# Nanobody variants against a helix-turn-helix regulator

The starting design was a 124-residue nanobody directed at a helix-turn-helix transcriptional regulator from Hyphomicrobiales. All structures and binding effects described here were computed, and none was measured.

Target sequence: MELEIAAGMFDALGNPTRLRILHHLANAGEQGMPVGALQAEIGIPNSTLSHHLAKLANVGLVSQERRATTLVCRIVGETLSTLSTYLANPRPKAG

Starting nanobody: EVQLVESGGGLVQPGGSLRLSCAASGRIAVILRMGWYRQAPGKGRELVAGIRTADGTTGYADSVKGRFTISRDNAKNTLYLQMNSLRPEDTAVYYCAFRGLISEGGYLPLRDYWGQGTLVTVSS

Predicted starting complex, target first:
């Protein structure tokens, strides 16, 4: 993983609200949770939640899928695992 | 553009061995998962073997455990499948697949990439 990509992911994670979002999505597991249920758990305006979700999605930490009238949000566990391995090995690898 | 090219397929006798290769051209910003799938005629595509790149965890379909080995050459960005003790039921088109994040104008969208397939025939 390249330095600038990792830095962008850490920047997206550096916010208490976005960390709370990730904790709820991690607890929801692979099925994820509807954005309406996530909004109810977090207790912030829909536009603010949408802004935070976009920041996470833009770096591949969250995915969003439309199922009819419902938007389902999921953590991308593989991205998080890759970032965790990067942090544990601070020396960048070639290539 | 990202392209996956498989090679190493062919005709082999039962009990024989083949090694499949998958070379990626282009750049995936973050490779998350790599795998081999197969599709026998008239059947659905099934996972054969996979690697998670974060920790190198491998997984295999029960039908190939102990006979097939998936591996990666990080330096060449190449995925391999060593197939030993081949059986007629292993006859299929084999596809490599990569899942990753690709860089698009400041975004990292999640993409799945597939190769064109390589035919493996196990017959007397």
């Amino acid at each position: 993983m390249e330095l600038e990509i990792a830095a962008g992911m850490f920047d997206a994670l550096g916010n208490p609200t976005r960390l709370r979002i990730l904790h709820h999505l991690a607890n929801a597991g692979e099925q994820g949770m509807p954005v309406g249920a996530l909004q109810a758990e977090i207790g912030i305006p829909n536009s603010t939640l949408s802004h935070h979700l976009a920041k996470l999605a833009n770096v591949g930490l969250v995915s969003q899928e439309r199922r009819a009238t419902t938007l389902v949000c999921r953590i991308v566990g593989e991205t998080l695992s890759t970032l965790s391995t990067y942090l544990a090995n601070p020396r960048p690898k070639a290539g | 553009e990202v392209q996956l090219v498989e090679s190493g397929g062919g005709l082999v006798q039962p009990g024989g061995s083949l090694r499949l290769s998958c070379a990626a051209s282009g750049r995936i910003a973050v490779i998350l998962r790599m795998g081999w799938y197969r599709q026998a005629p008239g059947k659905g595509r099934e996972l054969v073997a996979g690697i998670r790149t974060a920790d190198g965890t491998t997984g295999y379909a029960d039908s190939v455990k102990g006979r097939f080995t998936i591996s990666r050459d990080n330096a060449k960005n190449t995925l391999y499948l060593q197939m030993n003790s081949l059986r007629p039921e292993d006859t299929a088109v084999y596809y490599c697949a990569f899942r990753g994040l690709i860089s698009e104008g400041g975004y990292l969208p999640l993409r799945d990439y597939w190769g064109q397939g390589t035919l493996v025939t196990v017959s007397s």

With each chain numbered sequentially, the nanobody sat as follows. In CDR1, Arg27 formed a salt bridge with target Glu2, Val30 lay against target Met1 and Ile5, and Leu32 and Arg33 met target Glu78, the arginine through a salt bridge. In CDR2, Ala54 touched target Ser81 and made a backbone hydrogen bond to target Thr85. In CDR3, Leu101 rested on target Gly60, Tyr107 on target Asn58, and Leu108 on target Ile5 and Val59.

Every mutation was in the nanobody. Each variant was built from and compared with the reference, the best design up to that point.

## Leu108 to Tyr

Leu108 to Tyr was predicted to strengthen binding, and this variant became the reference. The CDR3 tyrosine kept leucine's contact with target Ile5 and its backbone hydrogen bond with target Asn58. It lost the packing against target Val59 but added a backbone hydrogen bond with target Gly60, so the larger ring may have seated the loop better.

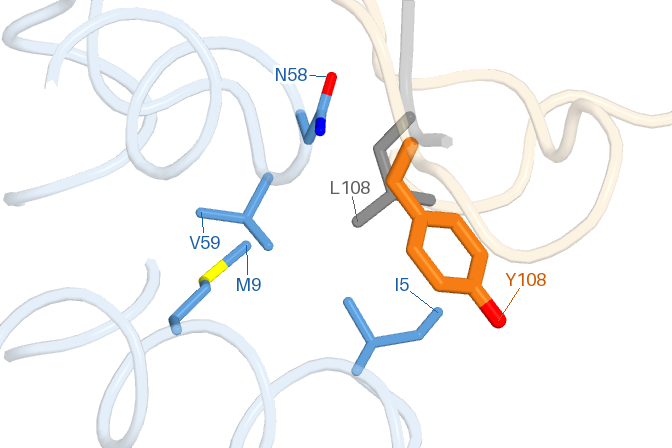
Leu108 to Tyr beside target Ile5, Met9, Asn58 and Val59, with the old side chain gray, the new one orange and target residues blue. Here and below, any dashes link polar atoms that lie close in one sampled model; some don't hold up in repeat predictions, and the text doesn't count them.

## Leu110 to Asn

With Leu110 changed to Asn, predicted binding was greatly reduced. The CDR3 leucine had rested against target Val76, and the variant could not be placed reliably. A polar amide is probably a poor partner for valine's methyl groups.

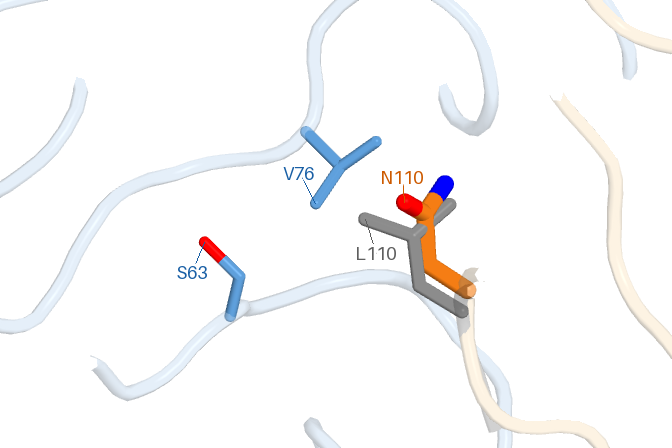
Leu110 to Asn near target Ser63 and Val76.

## Tyr107 to Leu

Tyr107 to Leu left predicted binding essentially unchanged, and the reference kept tyrosine. Both CDR3 side chains lay against target Asn58, suggesting that this contact needed neither an aromatic ring nor a hydroxyl.

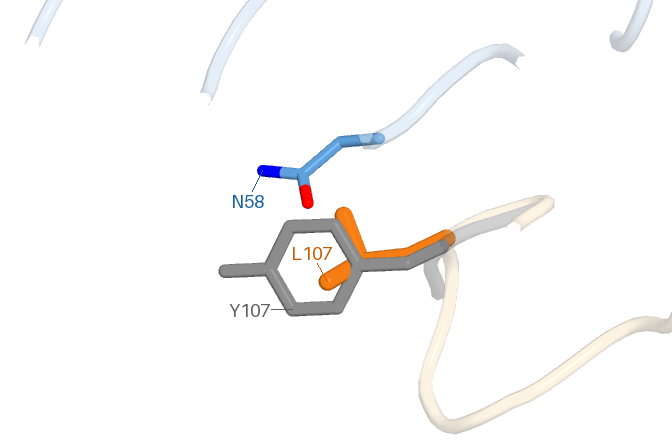
Tyr107 to Leu beside target Asn58.

## Leu32 to Val, Leu101 to Phe, Tyr107 to Asn and Tyr108 to Leu

This combination was a far poorer predicted binder, with no dependable docked structure. It shortened the CDR1 side chain against target Glu78, enlarged the CDR3 one over target Gly60, and removed the tyrosines facing target Asn58 and Ile5. Crowding or lost packing could have contributed, but no mutation could be singled out.

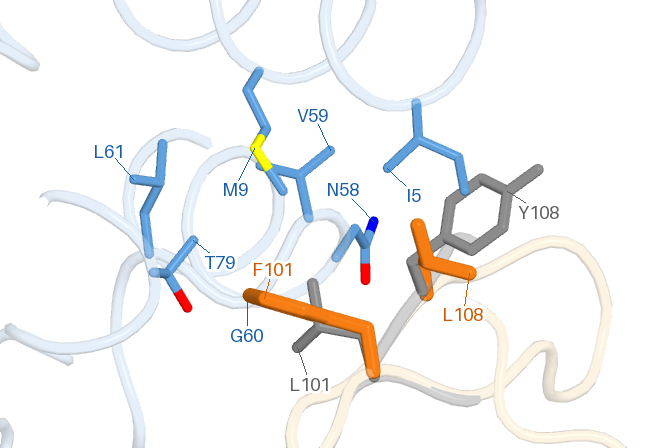
Tyr108 to Leu and Leu101 to Phe, laid onto the earlier design's pose, near target Ile5, Met9, Val59 and Gly60.

## Leu32 to Glu and Arg33 to Asn

These CDR1 mutations were expected to hurt badly, and the variant's position on the target was uncertain. Both original residues had contacted target Glu78. The pair removed a salt-bridging positive charge and put a negative one nearby, plausibly turning attraction into repulsion.

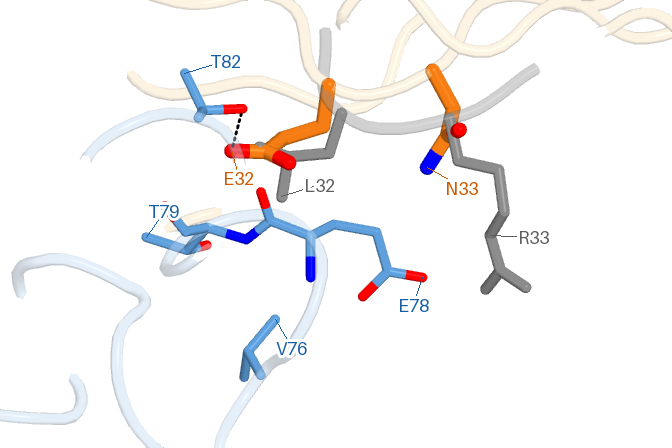
Leu32 to Glu and Arg33 to Asn around target Val76, Glu78, Thr79 and Thr82.

## Ala54 to Gly and Tyr107 to Pro

The double variant underperformed severely in silico and found no convincing fit. Glycine removed the CDR2 methyl group that had touched target Ser81, while proline constrained the CDR3 backbone beside target Asn58. Either could have disturbed its loop.

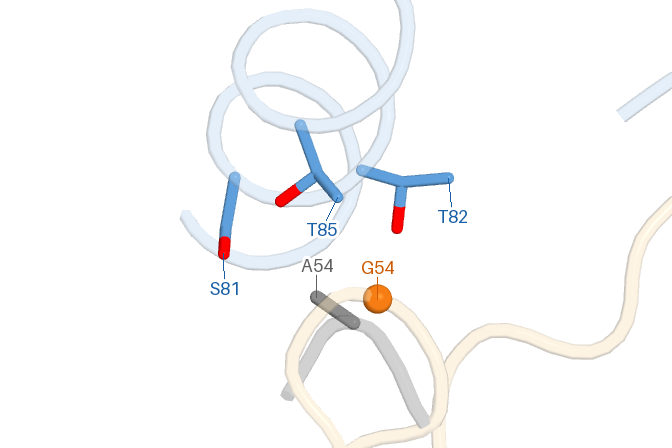
Ala54 to Gly near target Ser81, Thr82 and Thr85.

## Val30 to Leu, Arg33 to Phe, Arg99 to Tyr and Leu101 to Asp

Together, these mutations were predicted to weaken binding sharply, leaving no trustworthy complex. In the reference, Arg33 and CDR3 Arg99 both formed salt bridges with target Glu78, which uncharged aromatic residues cannot do. The variant also added bulk beside target Met1 and Ile5 and a charge beside target Gly60, so the cause remained unresolved.

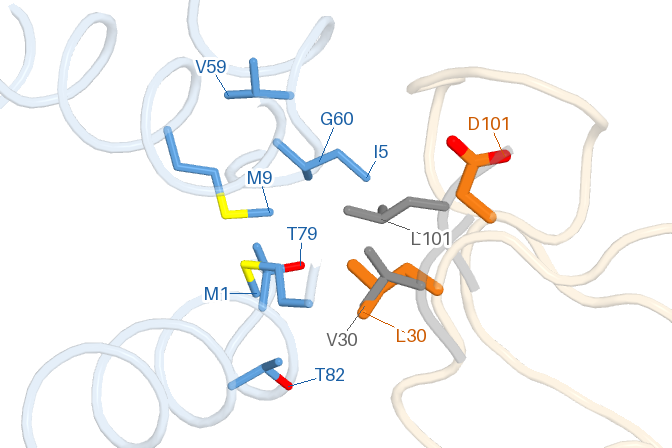
Val30 to Leu and Leu101 to Asp, laid onto the earlier design's pose, near target Met1, Ile5, Val59 and Gly60.

## Ala54 to Glu, Tyr107 to Trp, Tyr108 to Ser and Leu110 to Gly

Predicted binding fell steeply with this set, and no reliable binding mode emerged. Serine and glycine removed most of the hydrophobic surface facing target Ile5 and Val76, one plausible cause. The larger residues introduced beside target Ser81 and Asn58 may also have fitted poorly.

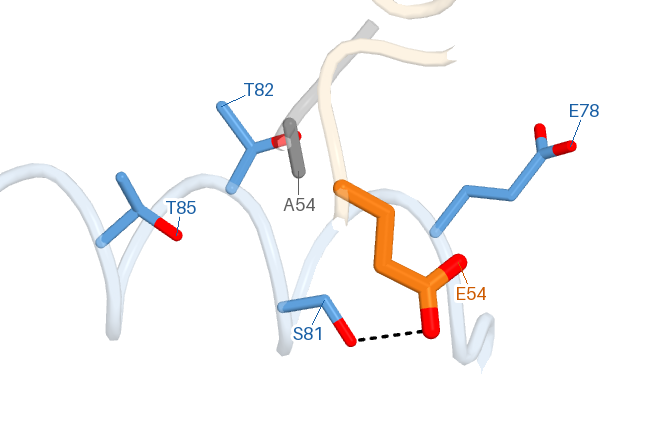
Ala54 to Glu near target Glu78, Ser81, Thr82 and Thr85.

## Ser103 to Tyr and Leu110 to Val

This CDR3 pair gave a better predicted binder, which became the reference. Ser103 had made no lasting target contact, whereas tyrosine just grazed target Ile5. Valine preserved leucine's hydrophobic contact with target Val76 using a shorter side chain. These small differences did not reveal which mutation mattered.

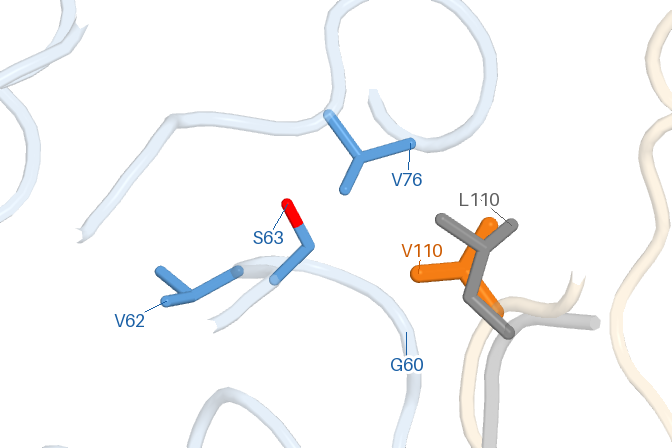
Leu110 to Val near target Gly60, Val62, Ser63 and Val76.

## Arg99 to Gln

Arg99 to Gln was expected to hurt binding and was not kept. The salt bridge to target Glu78 gave way to faint contacts with that residue and target Val76. Nanobody Arg33 gained packing against Glu78, but this apparently could not make up for the missing charge.

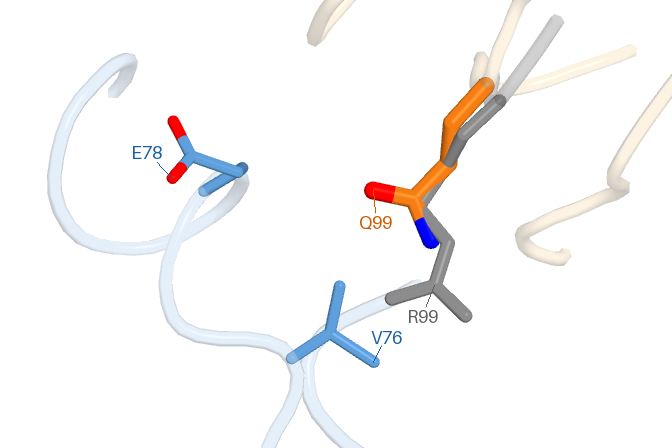
Arg99 to Gln beside target Val76 and Glu78.

## Pro109 to Gln

Changing Pro109 to Gln greatly reduced predicted binding. Proline had only brushed target Ala57, Asn58 and Gly60, and glutamine held no steady contact, although nanobody Val30 gained packing with target Met1 and nanobody Val110 with target Gly60. So large a loss from such light contacts suggested that proline's ring helped shape CDR3.

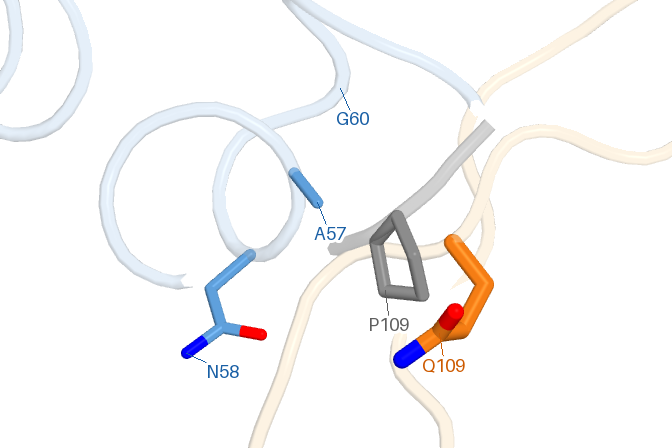
Pro109 to Gln near target Ala57, Asn58 and Gly60.

## Arg33 to Lys and Arg99 to Gln

This variant underperformed the reference in silico. Both original salt bridges to target Glu78 disappeared: Lys33, though still positive, merely lay against it, and Gln99 hardly touched it. Nanobody Arg52 formed a substitute salt bridge and Val30 reached target Met1, without offsetting the loss. Because Arg99 to Gln was unfavorable alone, lysine's own effect was unclear.

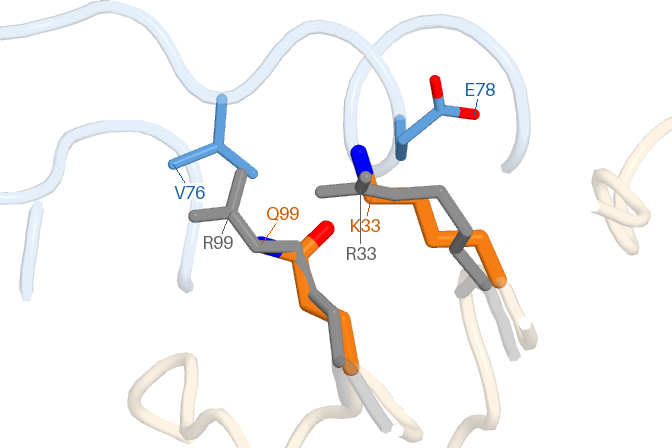
Arg33 to Lys and Arg99 to Gln beside target Val76 and Glu78.

## Arg33 to Leu and Pro109 to Leu

The two leucines made a much poorer predicted binder. Leu33 touched target Glu78 but could not pair with its charge. Leu109 skimmed target Ala57 and Asn58, while nanobody Val110 gained contact with target Gly60. The lost salt bridge, a looser CDR3 or both may have been responsible.

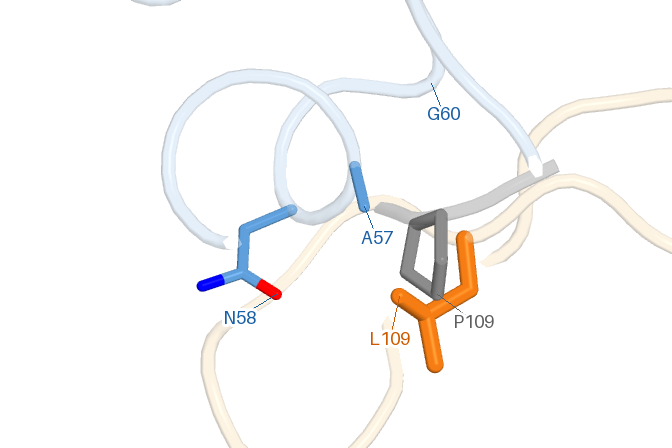
Pro109 to Leu near target Ala57, Asn58 and Gly60.

## Glu104 to Asp, Tyr107 to Arg, Tyr108 to Leu and Val110 to Leu

These CDR3 mutations were predicted to weaken binding. In the current reference, Tyr108 lay against target Ile5, Met9 and Val59 and hydrogen-bonded to the backbone of Ile5. Leucine lost that bond and the Met9 contact, a plausible but unisolated cause. Arg107 still met target Asn58, Leu110 still met target Val76, and position 104 remained without a stable contact.

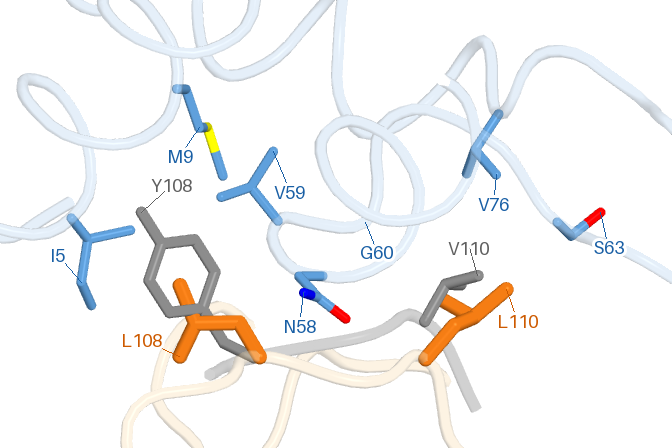
Tyr108 to Leu and Val110 to Leu near target Ile5, Met9, Val59 and Val76.

## Leu101 to Pro

Leu101 to Pro was expected to hurt severely, and the complex could not be modelled with confidence. Leucine had lightly touched target Met9, Val59, Gly60 and Thr79. Proline has less reach and no backbone NH, so it may have left a gap or distorted CDR3.

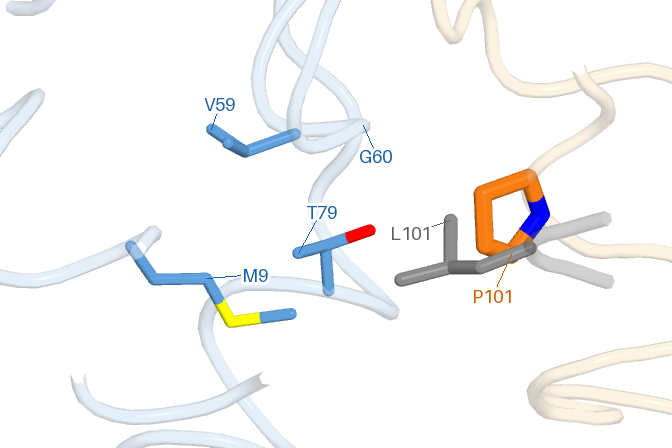
Leu101 to Pro, laid onto the earlier design's pose, near target Met9, Val59, Gly60 and Thr79.

## Tyr108 to Glu

Tyr108 to Glu underperformed by a wide margin in silico, yielding no credible docking. It substituted a carboxylate for the ring nestled against target Ile5, Met9 and Val59. Burying a charge in this hydrophobic patch would probably be costly, consistent with leucine having been tolerated there.

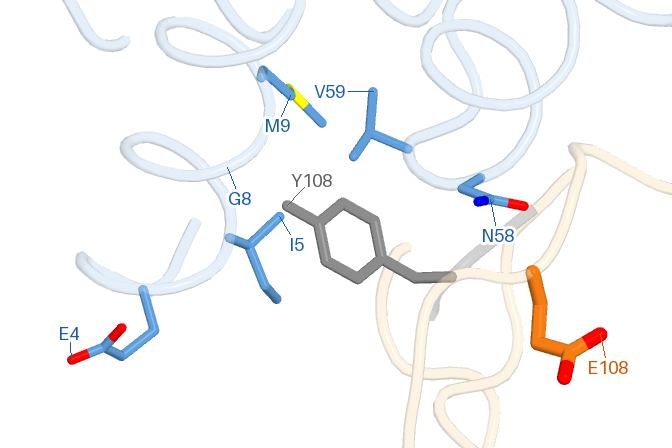
Tyr108 to Glu, laid onto the earlier design's pose, near target Glu4, Ile5, Met9 and Val59.

## Leu101 to Thr and Tyr107 to His

Predicted binding was drastically reduced by this pair, and the variant's placement was unreliable. Threonine put a shorter, more polar group near target Met9 and Val59, while histidine changed the ring beside target Asn58. Earlier single mutations made position 101 the likelier cause, though neither change was tested alone.

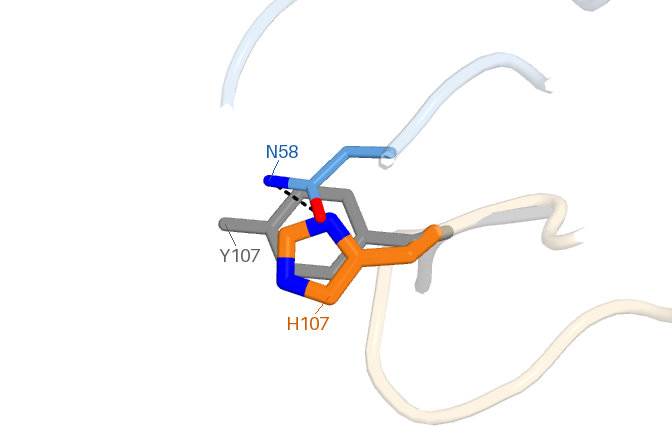
Tyr107 to His beside target Asn58.

## Arg99 to Asn, Leu101 to Met, Tyr107 to Asp and Val110 to Ala

This set was predicted to weaken binding greatly, with no well-defined arrangement on the target. It removed the charge that position 99 offered target Glu78 and trimmed the side chain against target Val76. It also altered the residues facing target Gly60 and Asn58, so the individual costs could not be separated.

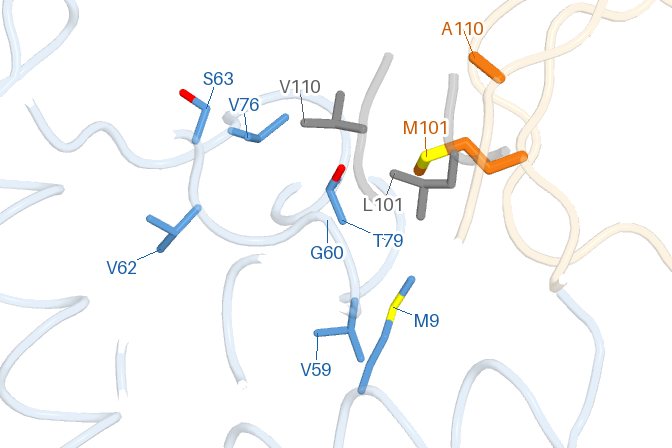
Leu101 to Met and Val110 to Ala near target Met9, Val59, Gly60 and Val76.

## Thr53 to Ser, Thr57 to Ser, Glu104 to Asp and Tyr107 to Arg

With these mutations, predicted binding was improved, and all were carried forward. CDR2 positions 53 and 57 and CDR3 position 104 made no persistent target contact before or after, and Arg107 lay against target Asn58 as tyrosine had. The contacts therefore did not explain the gain. Asp104 and Arg107 had appeared earlier in a poorer variant, but this time Tyr108 and Val110 were retained.

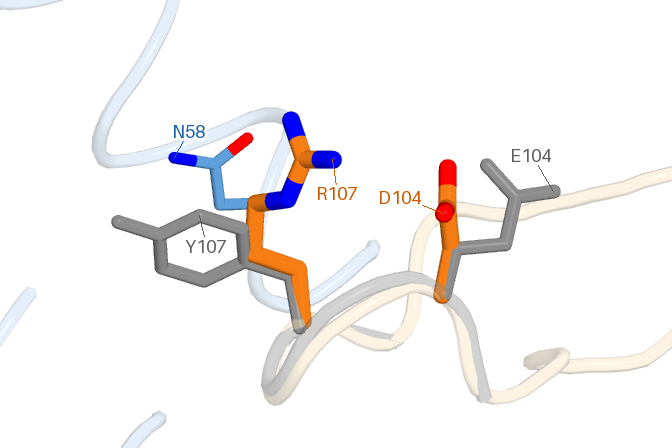
Tyr107 to Arg and Glu104 to Asp, shown with target Asn58.

## The resulting design

That last variant was the best overall and a far better predicted binder than the start, although its modelled interface was only moderately confident. It carried Ser53, Ser57, Tyr103, Asp104, Arg107, Tyr108 and Val110.

Final nanobody: EVQLVESGGGLVQPGGSLRLSCAASGRIAVILRMGWYRQAPGKGRELVAGIRSADGSTGYADSVKGRFTISRDNAKNTLYLQMNSLRPEDTAVYYCAFRGLIYDGGRYPVRDYWGQGTLVTVSS

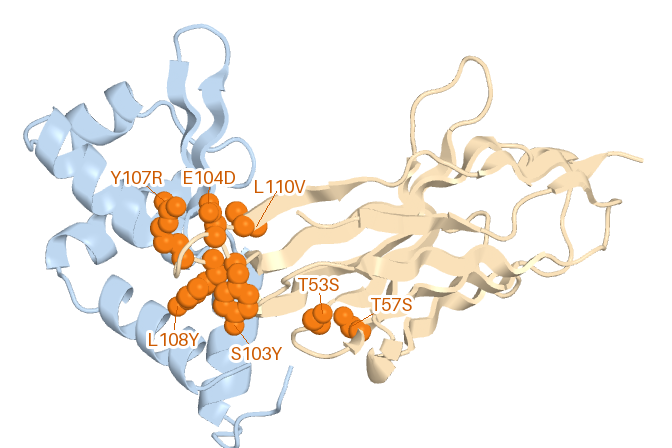
The whole final complex, with the target pale blue, the nanobody pale orange and side chains differing from the start as orange spheres.

## What this target wants from a binder

The predictions favored hydrophobic cover of the target's Ile5, Met9 and Val59, together with positive charge at its Glu78. Nanobody position 108 did best as tyrosine, which combined packing with a hydrogen bond to the Ile5 backbone. Arg99 and Arg33 supplied the charge, though only Arg99 was tested alone.

Around these, the predictions favored leucine at nanobody position 101 over target Gly60, proline at 109, and valine or leucine at 110 against target Val76. Position 107, beside target Asn58, accommodated tyrosine, leucine or arginine. Nanobody Val30, Leu32 and Ala54 supplied further packing against target Ile5, Glu78 and Ser81, respectively, but were never varied alone.

The changes to avoid, according to the predictions, were a negative charge at 108, a polar amide at 110, proline at 101, loss of Pro109, and removal of the arginines paired with target Glu78.